Nanobody mutations against a bacterial NlpC/P60 domain-containing protein

The target is a bacterial NlpC/P60 domain-containing protein, and the sequence used may be one domain of it. Its site combines the end of a helix, neighboring hydrophobic strand residues and a C-terminal loop.

Target sequence: MGIETGANCQNFAYELLRHFGRQVPYFRSSNLWDDTEHTITVDQYQPLDLLLFSPTHNAWGAHVAVHVGNDRAIHLSRRVGLAAVWPLAQFAEYPQYRVLLGGKRALFTNSDRSF

Starting nanobody (VHH): EVQLVESGGGVVQPGGSLRLSCAASGFTFSNYAMHWVRQAPGKGPEWVSSIAAKINIALYADSVKGRFTISRDNSKNTLYLQMNSLRPEDTALYYCARTNPGTRLRGPGGFSYDYSSQGTLVTVSS

Predicted starting complex, target first:
Amino acid sequence: MGIETGANCQNFAYELLRHFGRQVPYFRSSNLWDDTEHTITVDQYQPLDLLLFSPTHNAWGAHVAVHVGNDRAIHLSRRVGLAAVWPLAQFAEYPQYRVLLGGKRALFTNSDRSF
Amino acid sequence: EVQLVESGGGVVQPGGSLRLSCAASGFTFSNYAMHWVRQAPGKGPEWVSSIAAKINIALYADSVKGRFTISRDNSKNTLYLQMNSLRPEDTALYYCARTNPGTRLRGPGGFSYDYSSQGTLVTVSS
């Protein structure tokens, strides 16, 4: 994974969810934010919630990270082009991430089969 | 054939510690996210913790975070769960499971599993 347009940060997030068996369409950030078919909006975060950060309250071009618990999120950092885990508070130190719009939690079909 | 064999269960007093192991064979362990799931008497299965294969990411249910630590040793094909500060409500059959990345069907914790171990009993009581 390398640094490309804004699409690379959300694709990293979607691939991480797929690694854990959770599938979200490869939305652009504004489509992810507006989606109600595959995700729900949350404001109390759990592991694997998708978090959107923007310089404004607009989701267009928003940066997408994955919550990993304990108020930390993993994301593809544009500064180094590598995955990084940051405390949520650290995102606010950067103008491009200063607004946390909220979270999106993947919806799924429950299995009828007992595990 | 895929096999997961767990060990390390037993009886412990509240506040005590146990370490569970899950030995994997029959697949490339280092390519798969792995999970611990537990089932208390009379209850349905409950997701406990997950760990990614290649990224240093571990996830925990709220009920165990801060007390349990999941880890893996890919050179030994072994998954671990270190359980500290155990409580009576942690009493359950604990088993490990492998992620199934190819299905939208979901089990405990909203994760997809394809193989699991038989389970090891952990009893926390005075």
């Amino acid at each position: 994974m390398g640094i490309e347009t804004g699409a690379n940060c959300q694709n990293f997030a979607y691939e991480l969810l797929r690694h854990f068996g959770r599938q979200v369409p490869y939305f652009r950030s504004s489509n992810l934010w507006d989606d109600t078919e595959h995700t729900i909006t949350v404001d109390q975060y759990q592991p694997l919630d998708l978090l959107l950060f923007s310089p404004t309250h607009n989701a267009w071009g928003a940066h997408v990270a994955v919550h990993v618990g304990n108020d930390r999120a993993i994301h593809l950092s544009r500064r180094v082009g590598l995955a990084a885990v940051w405390p949520l508070a650290q995102f606010a130190e950067y103008p491009q991430y200063r607004v946390l719009l909220g979270g999106k939690r993947a919806l799924f079909t429950n299995s009828d089969r007992s595990f | 054939e895929v096999q997961l064999v767990e060990s390390g269960g037993g009886v412990v007093q509240p506040g005590g510690s146990l370490r569970l192991s899950c030995a994997a064979s029959g697949f490339t362990f280092s390519n798969y996210a792995m999970h611990w799931v537990r089932q208390a008497p009379g209850k349905g299965p409950e997701w406990v913790s997950s760990i990614a294969a290649k990224i240093n990411i571990a996830l925990y249910a709220d009920s165990v975070k801060g007390r349990f630590t999941i880890s893996r040793d890919n050179s030994k094909n072994t998954l671990y769960l270190q359980m500290n500060s155990l409580r009576p409500e942690d009493t359950a059959l604990y088993y490990c499971a492998r992620t199934n990345p190819g299905t939208r069907l979901r089990g405990p914790g909203g994760f997809s599993y394809d193989y699991s171990s038989q389970g090891t009993l952990v009893t926390v009581s005075s």

Numbering is sequential along each chain and follows no antibody scheme. At the start, binder Ala33, Ser50, Ala52 and Leu59 gather around target Phe20 on the helix, with Leu59 also reaching target Pro47, Leu48 and Val68. All structures and outcomes here come from prediction, not measurement. Each mutant is made from the running best and compared with it.

1. Pro101→Phe, in CDR3, is computed to be favorable and becomes the running best. The proline's backbone hydrogen bond to target Gln23 gives way to packing against target Asn110 and Arg113, where a broad ring plausibly finds more surface. The pose shifts too: binder Ala52 and Ile55 meet target His19, and binder Asp62 hydrogen-bonds to target Asn70, while binder Tyr95 and Ala97 leave target Phe115.

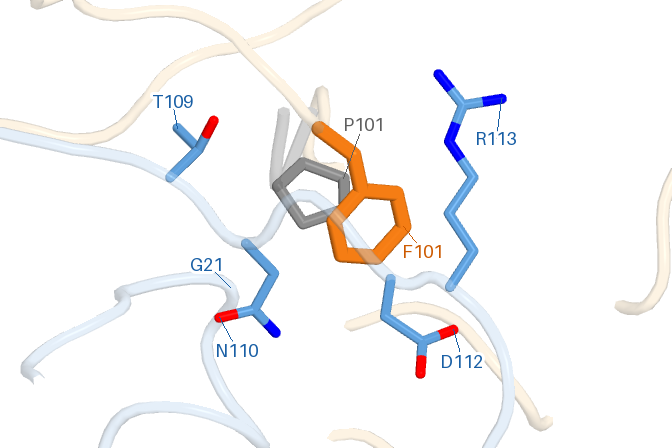
Pro101→Phe, with the old binder overlaid on the new pose, shows the old side chain in gray, the new in orange and target residues including Asn110 and Arg113 in blue. The close-ups each come from a single predicted structure, whose polar contacts are dashed; a bond that most other predictions lack is treated as absent in the text.

2. Phe101→Met is disfavored by the calculation. Methionine gives up target Asn110 and Arg113 and only grazes target His19, in an altered pose lacking the bond to target Asn70. Hydrophobicity alone apparently cannot replace the ring.

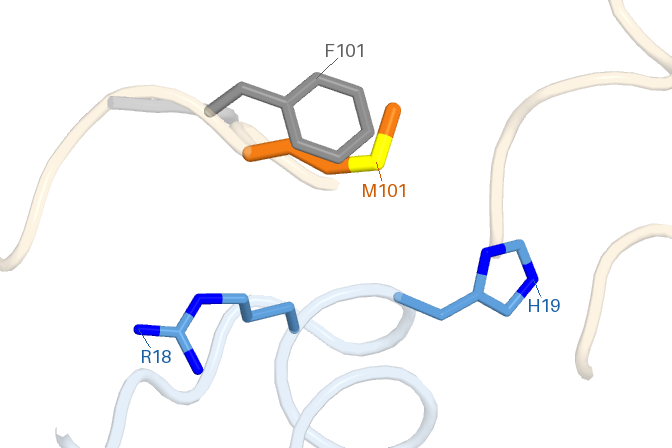
Phe101→Met is shown with target Arg18 and His19.

3. Gly102→Asp is computed to be unfavorable. This CDR3 glycine hydrogen-bonds through its backbone to target Thr109 and Asn110, whereas aspartate holds no lasting contact and the binder moves. The loop may need glycine's conformational freedom to make those bonds.

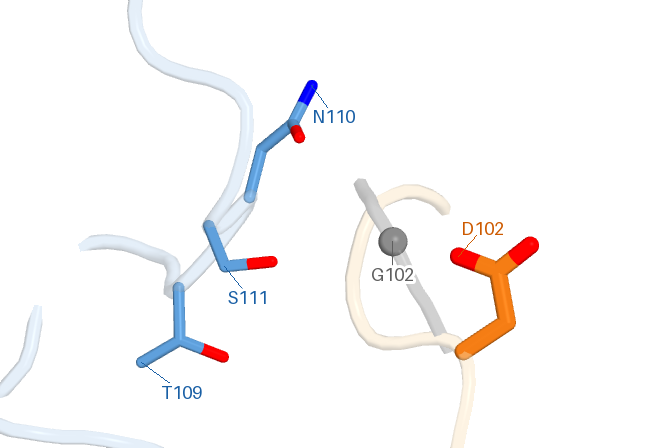
Gly102→Asp is shown with target Thr109, Asn110 and Ser111.

4. Lys54→Arg, in CDR2, is favored by the calculation and joins Phe101 in the running best. Both side chains lie against target Phe115, and binder Ala53 now touches it as well. Arginine keeps the charge, and its flat guanidinium group may suit the aromatic ring better.

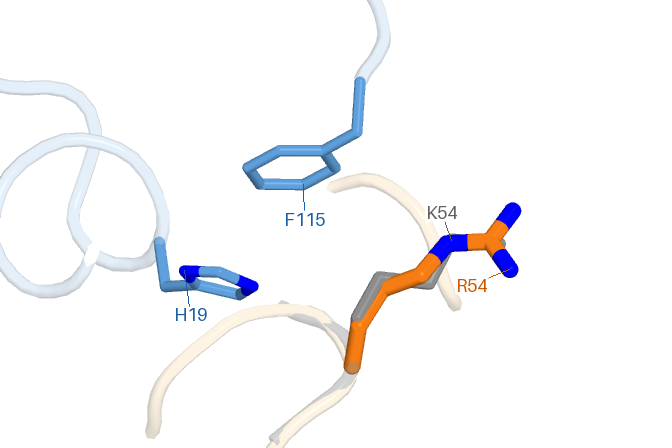
Lys54→Arg is shown with target His19 and Phe115.

5. Ile55→Val + Phe101→Ile is computed to be strongly unfavorable. Binder position 55 loses target His19, and position 101 loses target Asn110, Asp112 and Arg113. The pose changes, breaking the backbone bond between binder Ala53 and target His19. Both replacements are smaller and may fall short of their partners, but their effects cannot be separated.

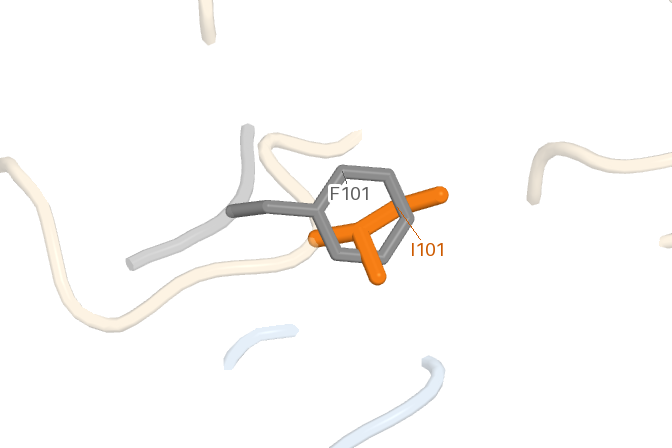
Phe101→Ile is shown with no target residue near enough to draw.

6. Leu105→Tyr is heavily disfavored. This CDR3 leucine nestles among target Arg22, Ala106, Leu107, Phe108 and Thr109 and pairs its backbone with that of Leu107. Tyrosine keeps none of this, and binder Ala52 loses target His19 as the pose shifts. The longer, polar-tipped ring probably does not fit the niche.

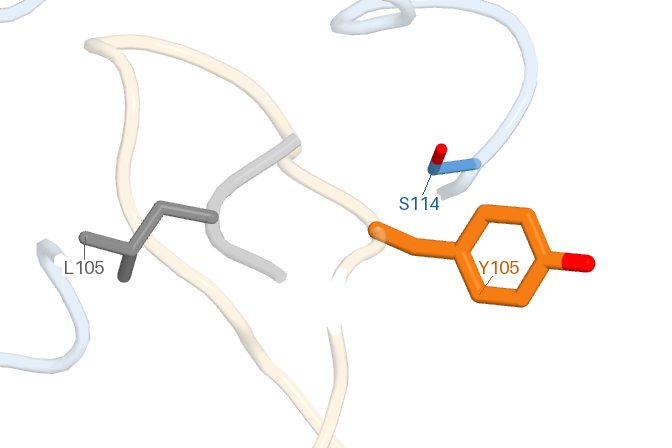
Leu105→Tyr is shown with target Ser114.

7. Asn31→Met, in CDR1, is computed to be very unfavorable. Either residue only brushes target Arg113 and Phe115, so the contacts do not explain the loss.

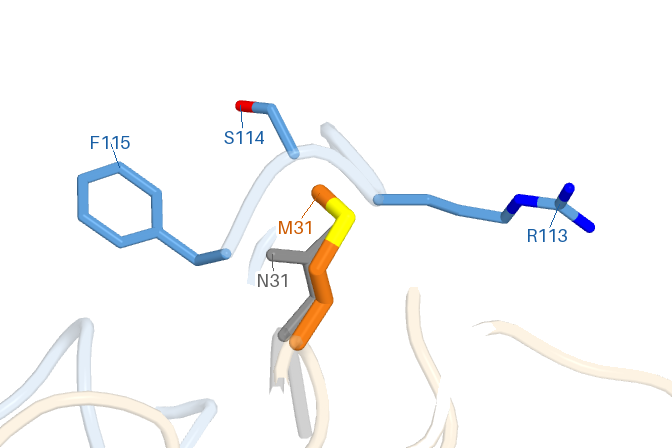
Asn31→Met is shown with target Arg113, Ser114 and Phe115.

8. Tyr32→Asp + Asn100→Asp is strongly disfavored by the calculation. CDR1 position 32 trades a faint contact with target Arg113 for one with His19, and CDR3 position 100 loses its light touch on target Thr109. In the new pose, binder Ala52 and Ala53 lose their hold on target His19. Two added negative charges may disturb the loops, though neither mutation is tested alone.

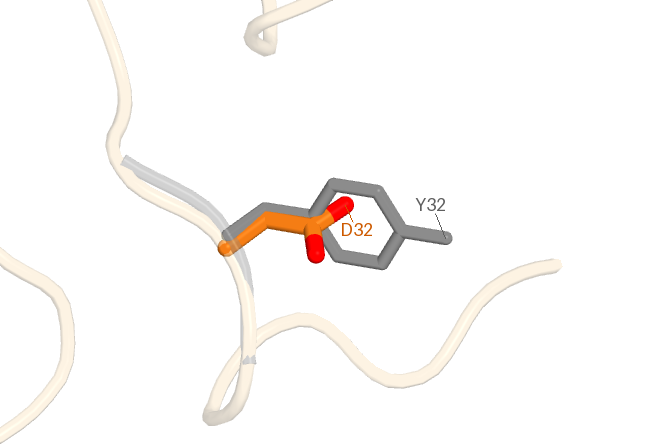
Tyr32→Asp is shown with no target residue in drawing range.

9. Ala53→Asn + Arg104→Phe is computed to be highly unfavorable. Binder Asn53 merely grazes target His19, without alanine's backbone bond or its contact with target Phe115. Binder Arg104 rests against target Phe108, while Phe104 spreads over the patch that binder Leu105 occupies in the running best. That local gain comes in a rearranged complex where binder Ala52 and Ile57 leave target Phe20, which may outweigh it.

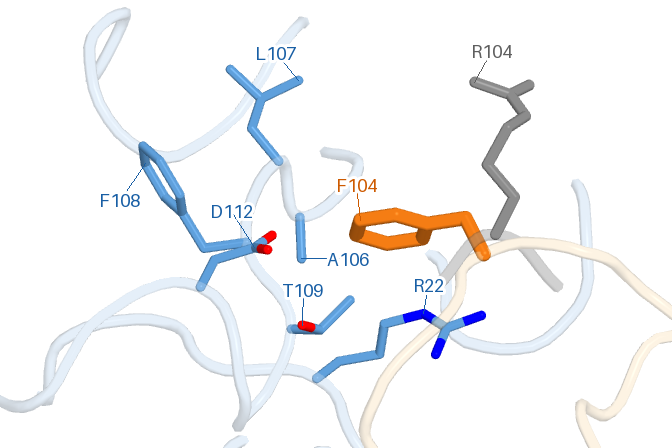
Arg104→Phe is shown with target Arg22, Ala106 through Thr109, and Asp112.

10. Gly102→Asp, now made with Arg54 present, is strongly disfavored. The backbone bonds to target Thr109 and Asn110 vanish again, leaving a glancing contact with Asn110. The shifted pose also puts binder Arg106 near the like-charged target Arg22. A loss in both backgrounds supports a need for glycine here.

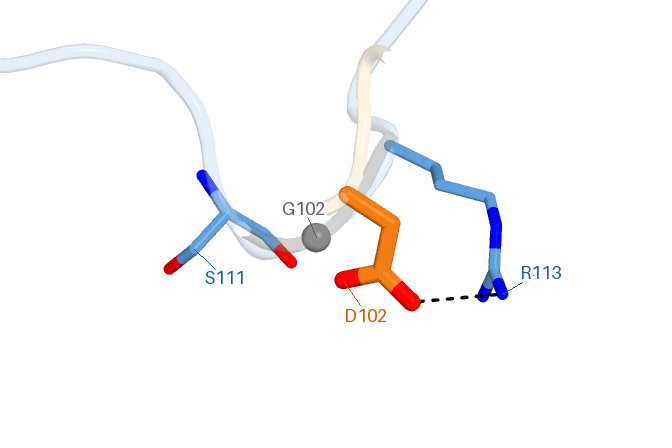
Gly102→Asp is shown with target Ser111 and Arg113.

11. Phe101→Asn is computed to be unfavorable. Asparagine still meets target Asn110 and Arg113 but no longer reaches Asp112. The small polar amide presumably covers this loop less fully than the ring.

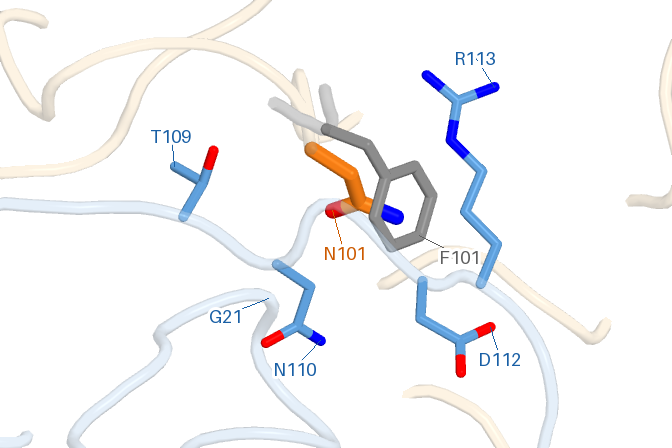
Phe101→Asn is shown with target residues including Asn110, Asp112 and Arg113.

12. Leu105→Arg is disfavored by the calculation. Arginine forms a salt bridge with target Asp112 in a changed pose, but abandons leucine's niche and the backbone pairing with target Leu107. The new charge pair seems a poor exchange for that close fit.

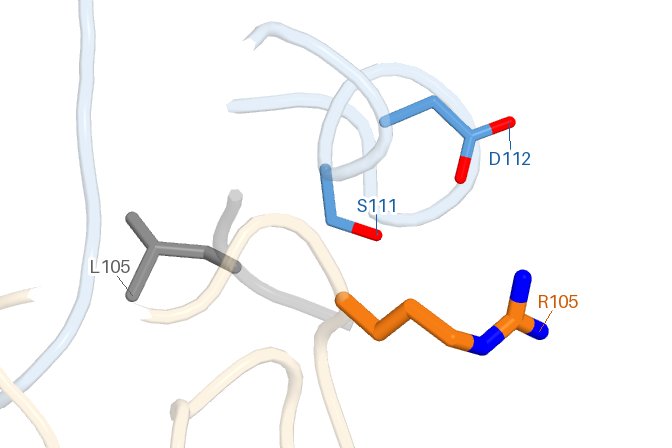
Leu105→Arg is shown with target Ser111 and Asp112.

13. Leu59→Ile + Phe101→Tyr is computed to be unfavorable. In CDR2, isoleucine retains target Phe20, Pro47, Leu48 and Val68. Tyrosine keeps target Asn110 and Arg113 but swaps Asp112 for Gly21, and binder Asp62 loses its bond to target Asn70. Either the altered branching or the added hydroxyl could be responsible.

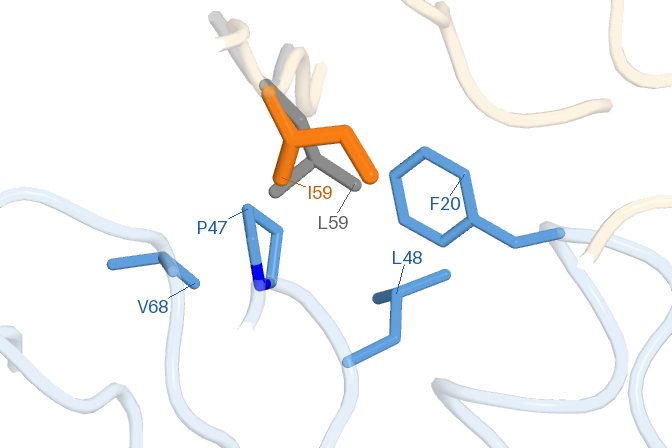
Leu59→Ile is shown with target Phe20, Pro47, Leu48 and Val68.

14. Ala52→Tyr is heavily disfavored by the calculation. This CDR2 alanine sits against target His19 and Phe20, and with tyrosine the binder cannot be placed reliably. There is probably too little room beside the helix for a ring.

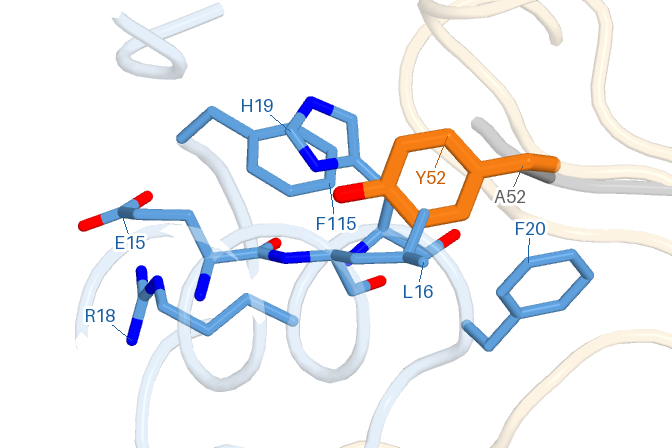
Ala52→Tyr is laid onto the earlier pose, with target residues including Leu16, His19 and Phe20.

15. Tyr32→Leu is computed to be strongly unfavorable. A marginal contact with target Arg113 becomes one with His19, and the binder moves, losing the packing of its Ala52 and the backbone pairing of its Ala53 with that histidine. Since tyrosine hardly meets the target, its role may be to support the binder's own loops, which would also fit mutant 8.

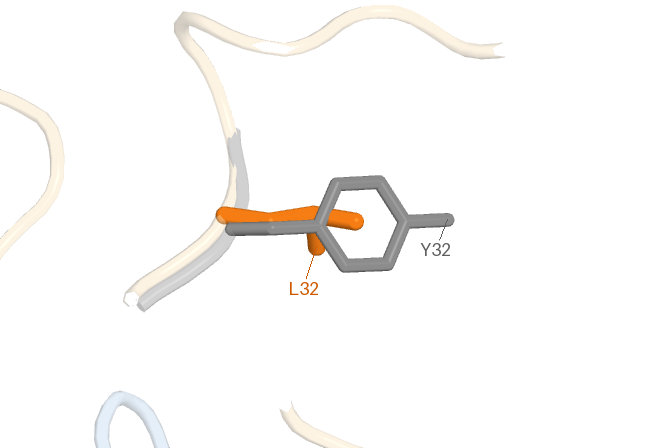
Tyr32→Leu is shown with no target residue close enough to include.

16. Ala53→Gln + Thr99→Leu is disfavored by a wide margin. Glutamine skims target Arg18 through Gly21, without alanine's backbone bond to His19 or contact with Phe115. CDR3 position 99 goes from brushing target Phe20 and Gly21 to leaning on Arg22, while binder Gly110 loses its bond to that arginine in a shifted pose. Extra bulk at either position may displace the binder.

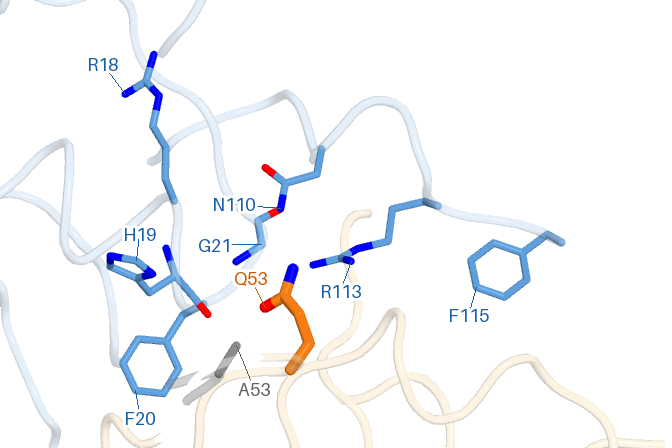
Ala53→Gln is shown with target residues including Arg18 through Gly21 and Phe115.

17. Ser30→Asn + Arg106→Thr is favored by the calculation, and both mutations enter the running best. Neither position, in CDR1 and the framework respectively, has a persistent target contact before or after. The contacts therefore leave the gain unexplained, and neither mutation can be credited alone.

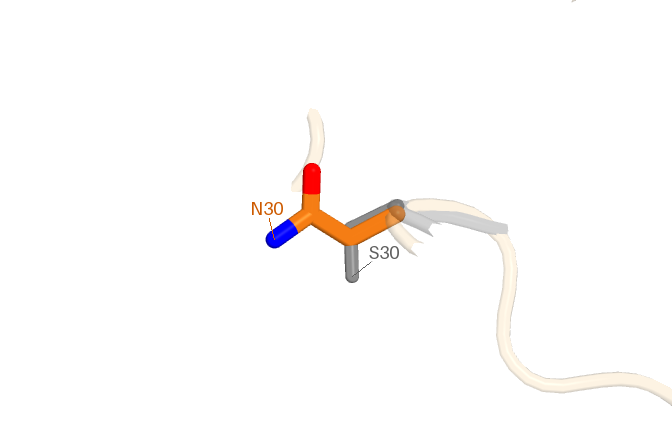
Ser30→Asn is shown with no target residue near enough to draw.

18. Phe101→Asp + Gly110→Gln is computed to be unfavorable. Framework Gln110 keeps glycine's backbone bond to target Arg22, adds hydrogen bonds to target Asp49 and the Pro47 backbone, and touches target Arg105. Aspartate, however, loses all the ring's contacts, and as the pose shifts, binder Gly102 loses its backbone bonds and binder Arg54 leaves target Phe115. Losing the ring is a plausible cause, given mutants 2 and 11, but the effect of Gln110 alone is unknown.

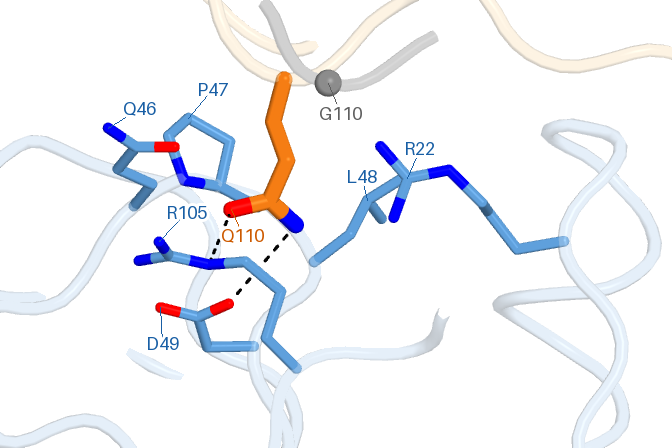
Gly110→Gln is shown with target residues including Arg22, Pro47, Asp49 and Arg105.

The best design overall is mutant 17, carrying Ser30→Asn + Lys54→Arg + Pro101→Phe + Arg106→Thr. It is computed to be far more favorable than the start, and its interface is predicted with confidence.

Final sequence: EVQLVESGGGVVQPGGSLRLSCAASGFTFNNYAMHWVRQAPGKGPEWVSSIAARINIALYADSVKGRFTISRDNSKNTLYLQMNSLRPEDTALYYCARTNFGTRLTGPGGFSYDYSSQGTLVTVSS

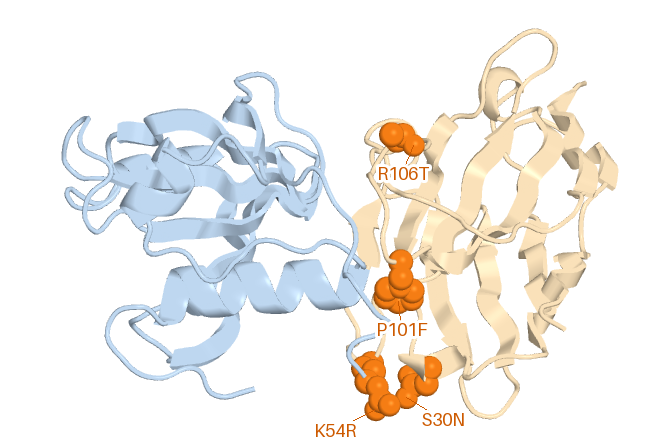
The final complex shows the target in pale blue and the binder in pale orange, with side chains that differ from the start as orange spheres.

The predictions favor a binder that holds both the target's helix end and its C-terminal loop. At target His19 and Phe20, they favor small residues at binder positions 52 and 53, with the Ala53 backbone bonded to His19. Aliphatic binder Ile55, Ile57 and Leu59 cover the helix and adjoining hydrophobic patch, and arginine is preferred to lysine at 54, against target Phe115. Along the loop, they favor phenylalanine at binder 101, glycine at 102 for backbone bonding, and leucine at 105 beside target Leu107 and Phe108.

The predictions also favor keeping binder Asn31 and Tyr32, and taking Asn30 and Thr106 as a pair, although contacts say little about why. They disfavor bulk at 52, the tested combinations that enlarge 53, smaller or more flexible substitutes for Phe101, aspartate at 102, and giving up the fit of Leu105 for a ring or a salt bridge.